The target, a bacterial toxin of the type II RelE/ParE family, had this sequence: MTENTRPIGWVRAARKALAAFPPVVQDRINSALTIAAEGSKADIAKPLTGLGPRVMQVAVRYRTDTYRAVYTTEFKEELWVLHAFKKKSKKGVRTPRLEVELLRARLGHLRLELRK

The starting design was a minibinder of 67 residues: GPTPAERERMRRFLESQKRIFKLAGFDSEAEAMAFFRQNLSAQPLLQPFAPYLIREYRAFVRRELAR

Predicted starting complex, target first:
Amino acid sequence: MTENTRPIGWVRAARKALAAFPPVVQDRINSALTIAAEGSKADIAKPLTGLGPRVMQVAVRYRTDTYRAVYTTEFKEELWVLHAFKKKSKKGVRTPRLEVELLRARLGHLRLELRK
Amino acid sequence: GPTPAERERMRRFLESQKRIFKLAGFDSEAEAMAFFRQNLSAQPLLQPFAPYLIREYRAFVRRELAR
């Protein structure tokens, strides 16, 4: 392992949302983010279609809900968590479009602020 | 003392943590330091310099929160 682990950064809203998840869900998401920060990919992480190859989604099922966190590996100096949210199993259709638009906005803002 | 490579590694880590502070919107020193320590714990090559890195970052956080 010749490269250092990337520090993990959190958009404020994503940090706040994760803090409200059940502790076991937080642990599983944080474990996946640690793997990503090290340059690998957790089994529960998959590319998020429509936002380029660097945007990844982690999904954790717990009881009747699915919890998701979205991160990007685009930046060399940090792994950035863009979004975290809970999704009930019956509401998948209407939520994805609004989430994608939110993610595009947050990613655009990060690109401007970090400027490589 | 640290080598040039070690100094550059420390500099890049601190700059990264300052970016994270500004963009994550931490409202308290305690919160900022908790995330900093978590990120630092994942940096084995920086561990010999942890006391220095903690002091430098804490000073930065205190200056930013005083603004």

The site centred on target strand residues Ile8, Gly9, Trp10 and Trp80. Loops contributed Thr5, Pro7 and the acidic pair Glu77 and Glu78. Target helices supplied a basic patch of Arg12, Arg15 and Lys16, along with Thr34 and several residues from His109 to Leu114. The binder met this surface with its first two helices and the loops following them. The structures and effects on binding described here were all computed, and none was measured.

The first mutant, p.Ile20Thr/p.Leu45Phe, was predicted to bind worse than the starting design. In binder helix 1, Ile20 had rested against target Gly9, Glu78 and Trp80, whereas the smaller, more polar threonine reached only Gly9. Loop residue 45 gave up a glancing contact with target Asn4, and binder Ala42 came away from target Thr5. Poorer packing at position 20 was a plausible cause, although the swaps were not separated. The starting design remained the running best.

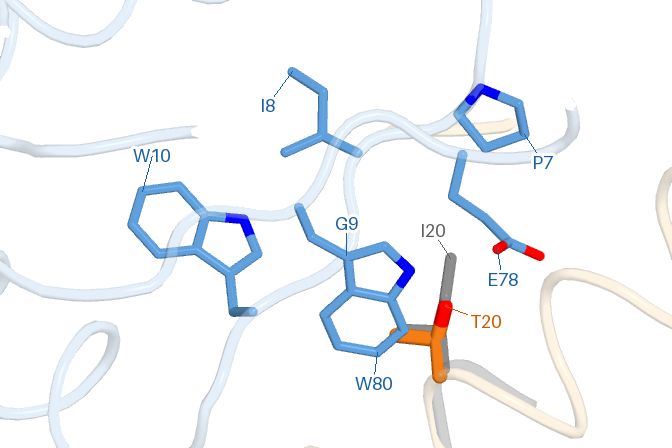
The p.Ile20Thr swap, with the old side chain in gray, the new one in orange and target residues, including Gly9, Glu78 and Trp80, in blue. In every panel, a dashed line is a polar contact in that particular model; a bond that most other predictions lack is treated as absent in the text.

The pair p.Ala42Arg/p.Ile54Glu was expected to enhance affinity. Ala42, in binder helix 2, had touched only target Thr5. Arginine kept that contact, extended to target Ile8 and formed a hydrogen bond with target Thr34, as suits a long side chain with a polar tip. Position 54, in helix 3, made no lasting contact before or after, so the arginine seemed the likelier contributor. Both swaps were carried forward.

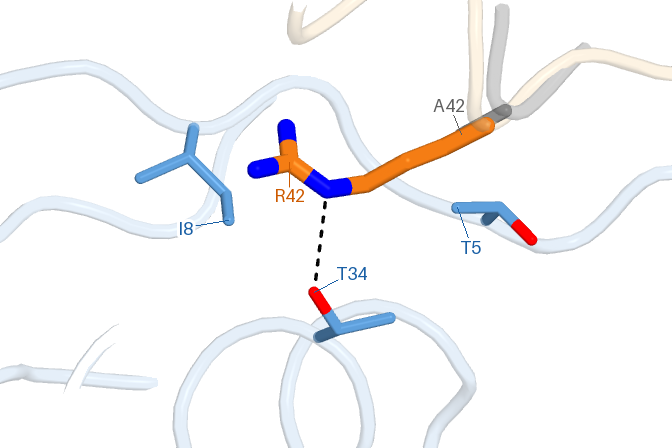
The p.Ala42Arg swap beside target Thr5, Ile8 and Thr34.

With p.Ala24Ser, predicted affinity was far higher. The backbone of this helix 1 residue already formed a hydrogen bond with target Arg15. Serine preserved it and added another, to the backbone of target Trp10. The hydroxyl apparently satisfied a polar group on the strand while demanding little extra room. Ser24 joined the running best.

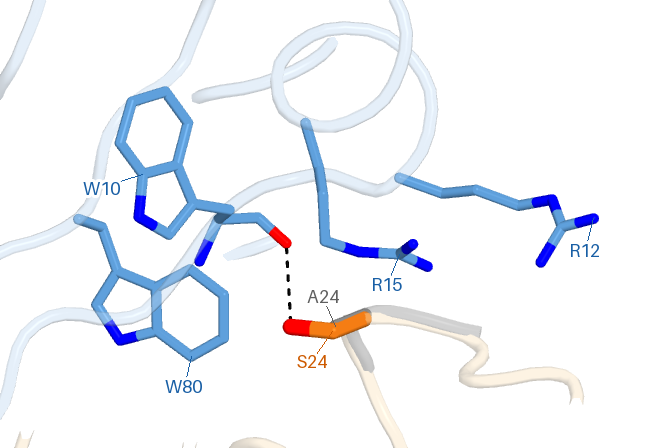
The p.Ala24Ser swap among target Trp10, Arg12, Arg15 and Trp80.

The mutant p.Phe13Asn/p.Leu23Ile left predicted affinity about the same and was not kept. In helix 1, Phe13 had lain against target Pro7, which asparagine only grazed. Isoleucine at 23 retained target Trp80 and Leu114 while exchanging Glu113 for Leu110, and binder Ile20 gained contact with Pro7. Either both swaps were tolerated or their effects offset each other.

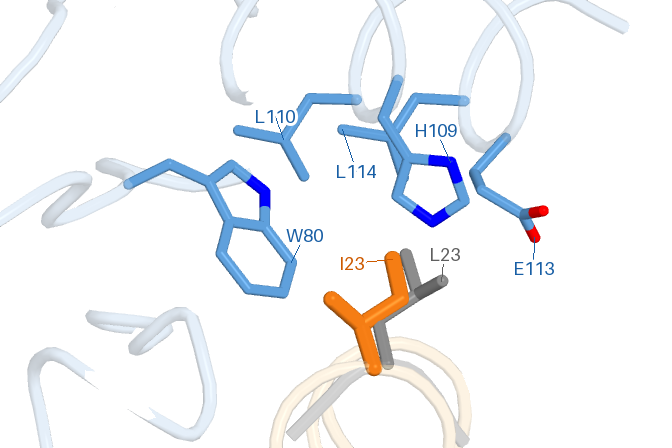
The p.Leu23Ile swap with target Trp80, Leu110, Glu113 and Leu114.

Combining p.Phe13Lys/p.Ile20Val was predicted to diminish binding greatly. Lysine replaced the ring's packing against target Pro7 with a hydrogen bond to the backbone of target Thr5. Valine, a carbon shorter than isoleucine, held target Gly9 and Trp80 but lost Glu78. New contacts from binder Ser16 and Gln43 evidently did not compensate. A smaller residue at 20 had again accompanied a setback, though the lysine could have shared the blame, and both swaps were dropped.

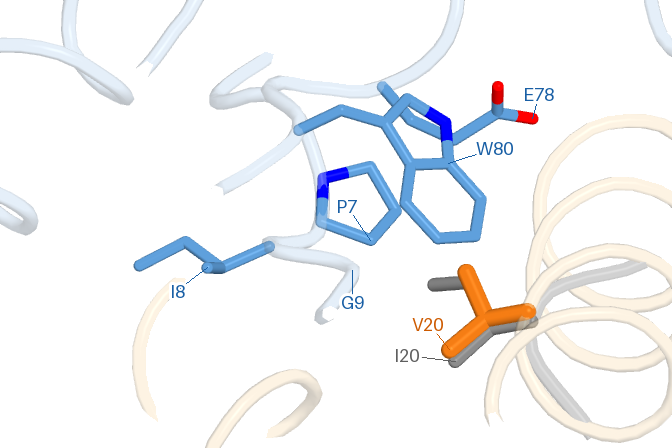
The p.Ile20Val swap near target Gly9, Glu78 and Trp80.

The loop swaps p.Asp27Ile/p.Leu45Asn were expected to reduce affinity and were discarded. Binder Asp27 had formed salt bridges with target Arg12 and Lys16, but isoleucine found no stable partner. Position 45 traded packing against target Glu3 for a hydrogen bond to target Asn4. Removing a negative charge beside the basic patch offered the simplest explanation.

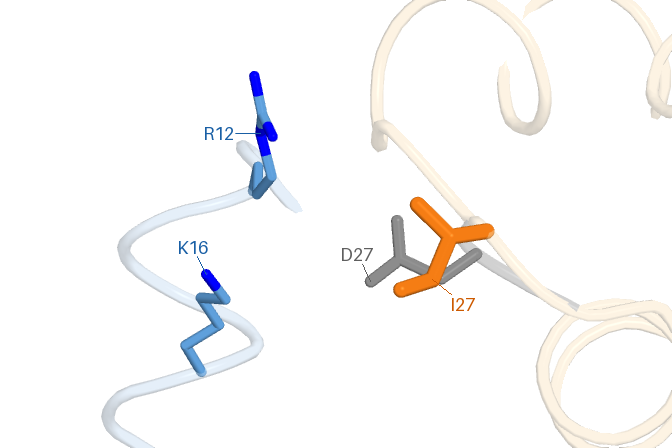
The p.Asp27Ile swap opposite target Arg12 and Lys16.

For p.Asp27Tyr/p.Pro44Tyr, predicted affinity was lower than for the running best. Tyrosine at 27 lay against target Arg12 and hydrogen-bonded to it, but the salt bridges were gone. Loop position 44 only brushed target Thr2 with either side chain. Taken with the preceding mutant, this suggested that neutral contacts were a poor substitute for charge pairing at 27. Neither swap was kept.

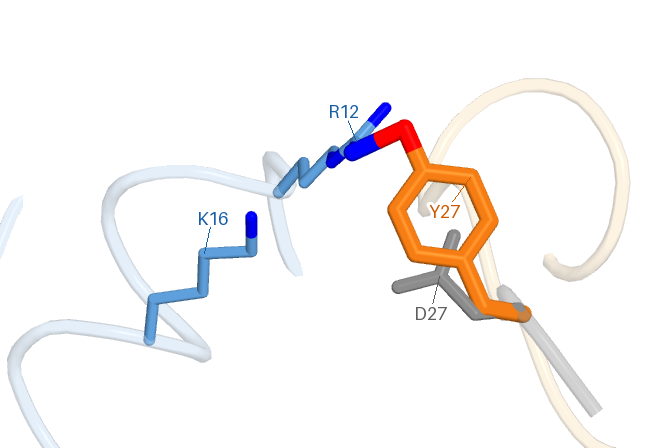
The p.Asp27Tyr swap with target Arg12 and Lys16.

The mutant p.Phe26Gln/p.Asn39Asp was predicted to bind far worse and was set aside. Glutamine in the binder loop still leaned on target Arg15. In helix 2, aspartate kept Asn39's contact with target Pro7 and a hydrogen bond to the backbone of target Ile8, but no longer packed against Ile8. Elsewhere, binder Gly25, Asp27 and Arg42 lost their links to target Arg15, Lys16 and Ile8, respectively. The interface seemed to have loosened broadly, an effect that could not be assigned to either swap alone.

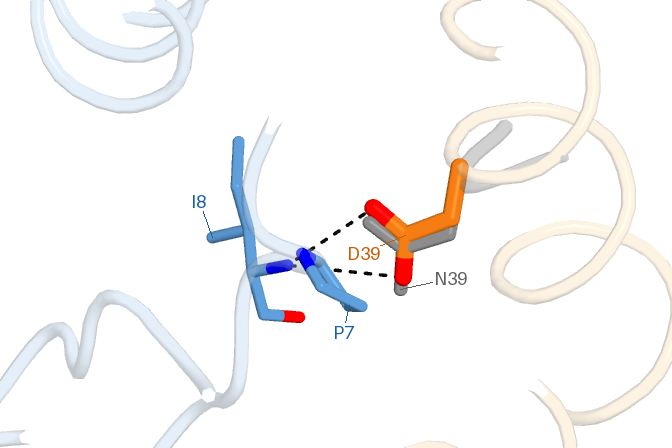
The p.Asn39Asp swap alongside target Pro7 and Ile8.

Predicted binding was essentially unchanged by p.Gly25Gln. This loop residue hydrogen-bonded to target Arg12 and Arg15 through its backbone, and glutamine did the same while adding some packing against Arg12. The useful part of the position therefore appeared to be its main chain. The running best retained glycine.

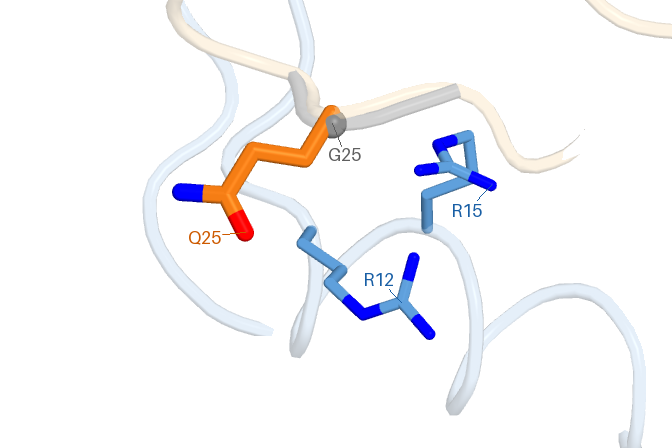
The p.Gly25Gln swap next to target Arg12 and Arg15.

Together, p.Phe35Asp/p.Val61Leu were predicted to boost binding. Phe35, in binder helix 2, had packed against target Trp10 and Arg15, whereas aspartate only skimmed target Ile8 and Trp10. Position 61, in helix 3, had no persistent contact in either form. The contacts did not explain the gain. A general attraction to the basic patch or a steadier helix 3 was conceivable, but neither was demonstrated. Both swaps entered the running best.

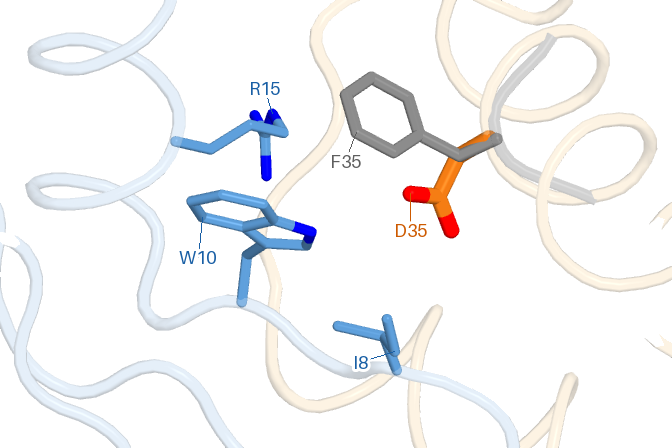
The p.Phe35Asp swap near target Ile8, Trp10 and Arg15.

The single swap p.Arg42Trp was expected to reduce affinity sharply. In the running best, Arg42 lay along target Ile8 and Thr34 and hydrogen-bonded to the threonine. Tryptophan touched target Thr5 and Ile8 but lost Thr34 altogether. Its rigid ring probably could not place a donor where the flexible arginine did, and arginine stayed.

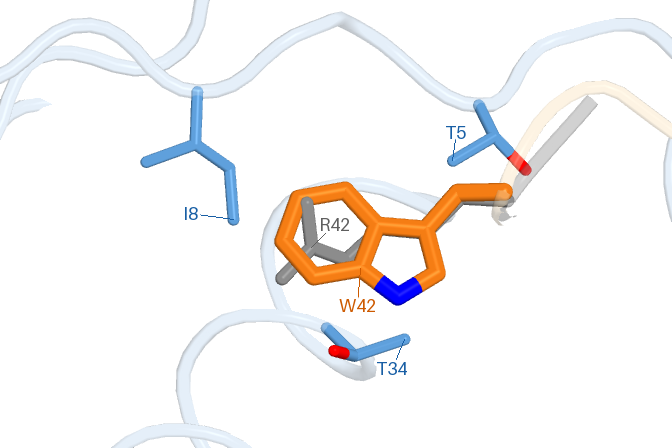
The p.Arg42Trp swap with target Thr5, Ile8 and Thr34.

Predicted affinity was much lower for p.Phe13Trp/p.Phe26Val, which was not adopted. Despite its size, tryptophan made only marginal contact with target Pro7, and valine at 26 sat against target Arg12 instead of Arg15. Binder Ser24 lost its hydrogen bonds to target Trp10 and Arg15, and binder Gly25 lost its bond to target Arg12, although helix 1 gained contacts elsewhere. One reading was that the Phe26 ring helped hold the neighbouring residues in position for hydrogen bonding.

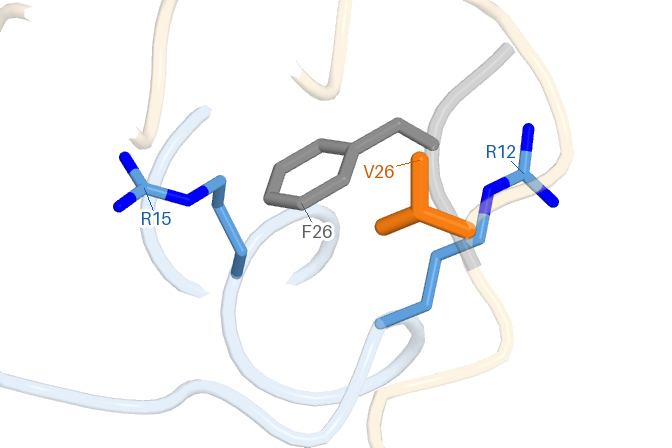
The p.Phe26Val swap beside target Arg12 and Arg15.

The mutant p.Arg42Tyr was predicted to bind worse, leaving the running best unchanged. Tyrosine maintained contact with target Ile8, but its hydroxyl did not recover the hydrogen bond to target Thr34. Binder Ser16 gained a bond to the backbone of target Glu77. The penalty was milder than with tryptophan, yet both aromatic swaps pointed to the value of reaching Thr34.

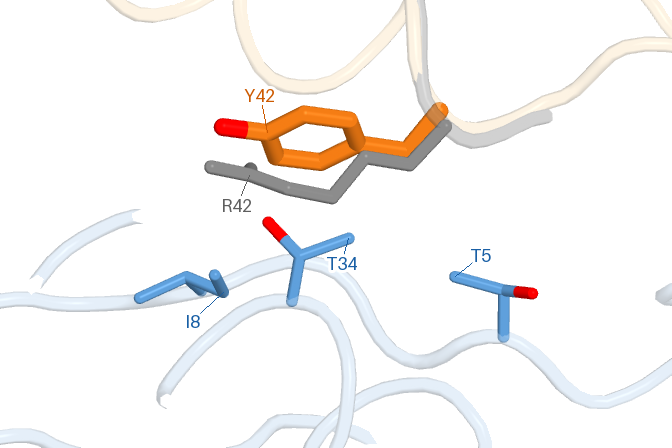
The p.Arg42Tyr swap among target Thr5, Ile8 and Thr34.

Introducing p.Arg19Leu was predicted to diminish binding severely. Arg19, in binder helix 1, had formed a salt bridge with target Glu78, which leucine could not supply. The mutant could not be placed reliably on the target, so its contacts were unknown, and the importance of the charge pair remained an inference. Arg19 was retained.

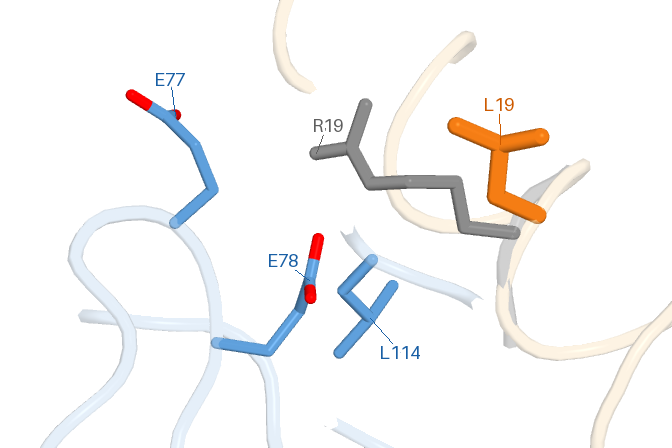
The p.Arg19Leu swap, laid onto the earlier design's pose, with target Glu77, Glu78 and Leu114.

With p.Asn39Tyr, the binder was predicted to bind far worse, and the swap was rejected. Asn39 had fitted against target Pro7 and Ile8 while hydrogen-bonding to the Ile8 backbone. No trustworthy arrangement of the complex emerged for tyrosine. A small amide is well suited to pairing with a strand's backbone, and a bulky ring probably could not fit the same space.

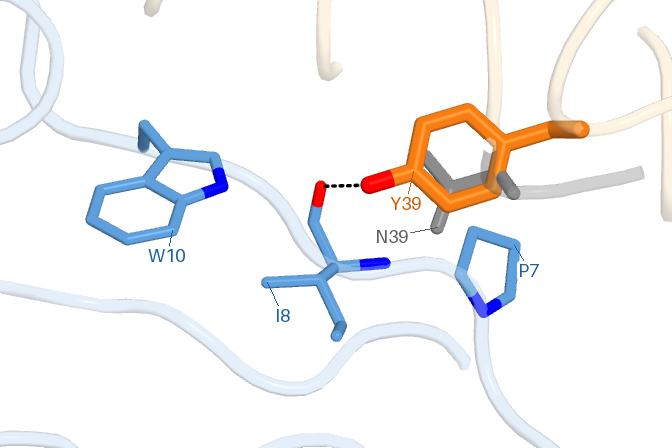
The p.Asn39Tyr swap with target Pro7 and Ile8.

The helix 1 pair p.Arg12Tyr/p.Ser24Glu was expected to reduce affinity greatly. The binder's own Arg12 had formed a salt bridge with target Glu77, which tyrosine merely touched. Glutamate at 24 gained salt bridges with target Arg12 and Arg15, but the hydrogen bonds made by binder Ser24 and Gly25 vanished. Binder Glu31 switched from target Arg15 to target Arg12, while binder Asp35 paired with Arg15. The new charge pairs apparently could not repay the losses at one or both positions, and neither swap was carried forward.

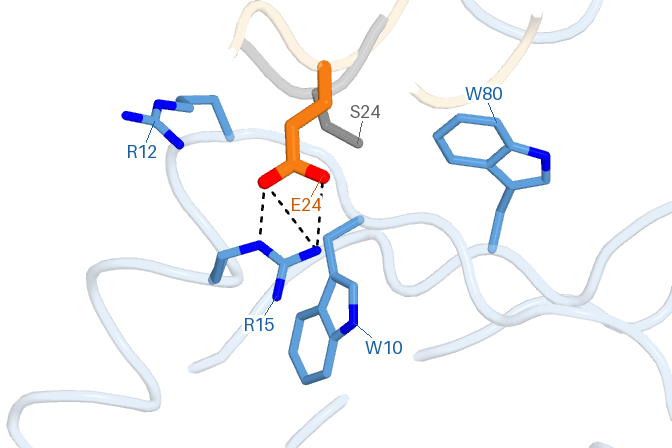
The p.Ser24Glu swap amid target Trp10, Arg12, Arg15 and Trp80.

For p.Asn39Phe, predicted affinity was far lower. Phenylalanine had no polar side-chain group to offer the backbone of target Ile8, and the modelled complex was too uncertain to yield contacts. Since rings with and without a hydroxyl had fared similarly, excess bulk or loss of the amide was the likely cause. Asn39 stayed in place.

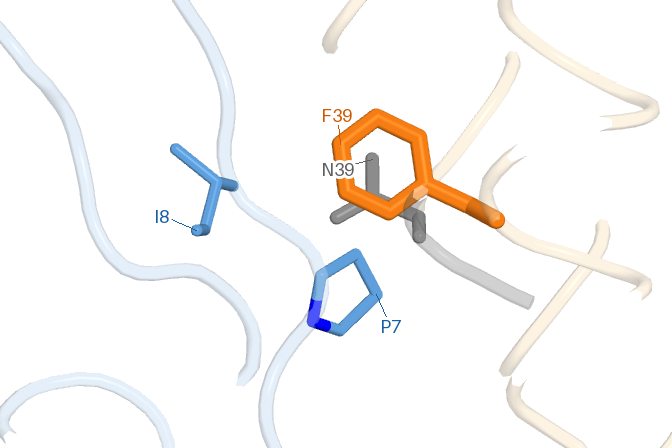
The p.Asn39Phe swap near target Pro7 and Ile8.

The mutant p.Leu23Asn was predicted to bind about as well as the running best and did not replace it. Asparagine still met target Trp80 and Glu113 but let go of Leu114, while binder Ser16 and Arg19 picked up contacts with target Glu77. Position 23 thus seemed not to require a hydrophobic side chain.

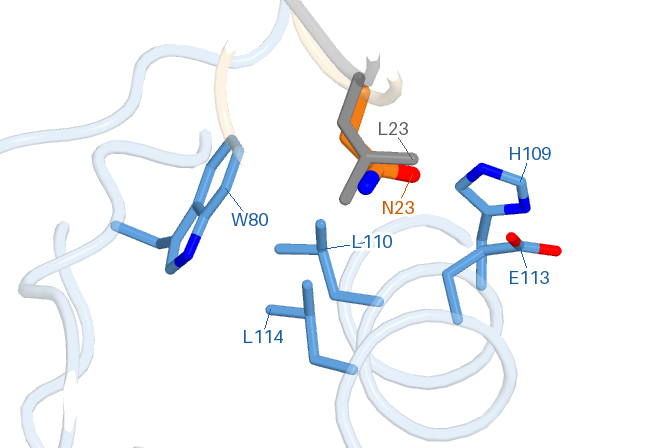
The p.Leu23Asn swap beside target Trp80, Glu113 and Leu114.

The swap p.Leu23Glu was predicted to diminish binding and was not kept. Glutamate touched target Trp80, Leu110 and Glu113 and hydrogen-bonded to target His109, but it also brought a negative charge close to that of Glu113. Farther off, binder Arg42 shifted its packing from target Thr34 to Thr5. Because neutral asparagine had also lost target Leu114 without penalty, charge repulsion was a better explanation than polarity.

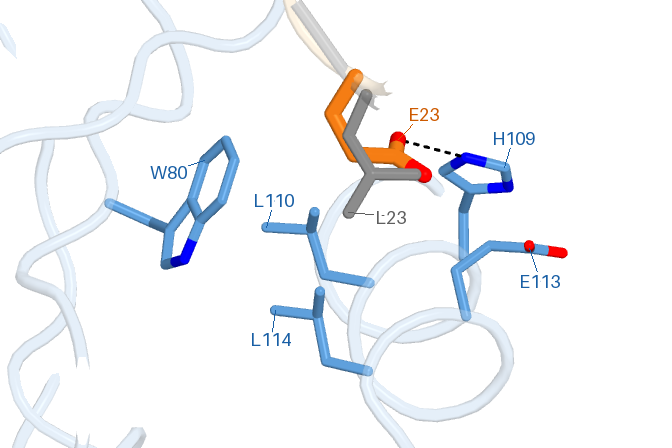
The p.Leu23Glu swap with target Trp80, His109, Leu110 and Glu113.

The best design overall carried p.Ala24Ser/p.Phe35Asp/p.Ala42Arg/p.Ile54Glu/p.Val61Leu. It was predicted to bind far better than the start, and its interface was modelled with confidence.

Its sequence was: GPTPAERERMRRFLESQKRIFKLSGFDSEAEAMADFRQNLSRQPLLQPFAPYLEREYRAFLRRELAR

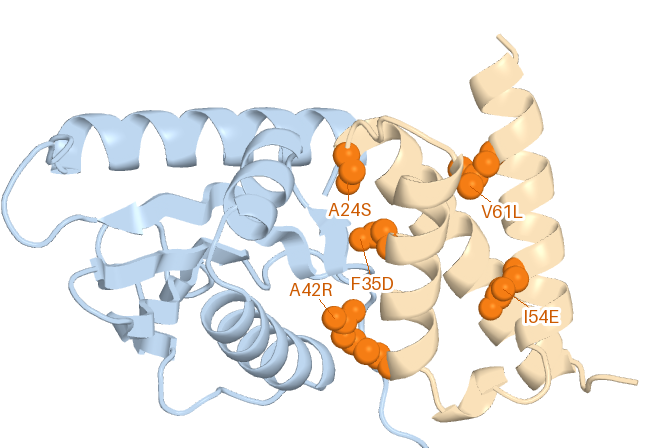
The whole final complex, with the target in pale blue, the binder in pale orange and the side chains that differ from the start as orange spheres.

The predictions favored a binder that met the backbone of the target strand with small, neutral, polar side chains: Ser24 at target Trp10 and Asn39 at target Ile8. They also favored arginine at binder positions 19 and 42, the former paired with target Glu78 and the latter reaching target Thr34. Single swaps supported each of these choices. Paired swaps suggested, less firmly, a full-sized hydrophobic residue such as Ile20 over target Gly9 and Trp80, an aromatic Phe26 against target Arg15, and an acidic Asp27 facing target Arg12 and Lys16.

There was more latitude at binder position 25, which worked through its backbone, and at 23, which accepted the neutral replacements tried. The ring at 35 also appeared dispensable. The predictions argued against aromatic side chains at 39 or 42, removal of the positive charge at 19, a negative charge at 23 beside target Glu113 and, more tentatively, a long acidic side chain at 24. Across the site, they favored preserving well-placed hydrogen bonds and charge pairs over simply adding contacts.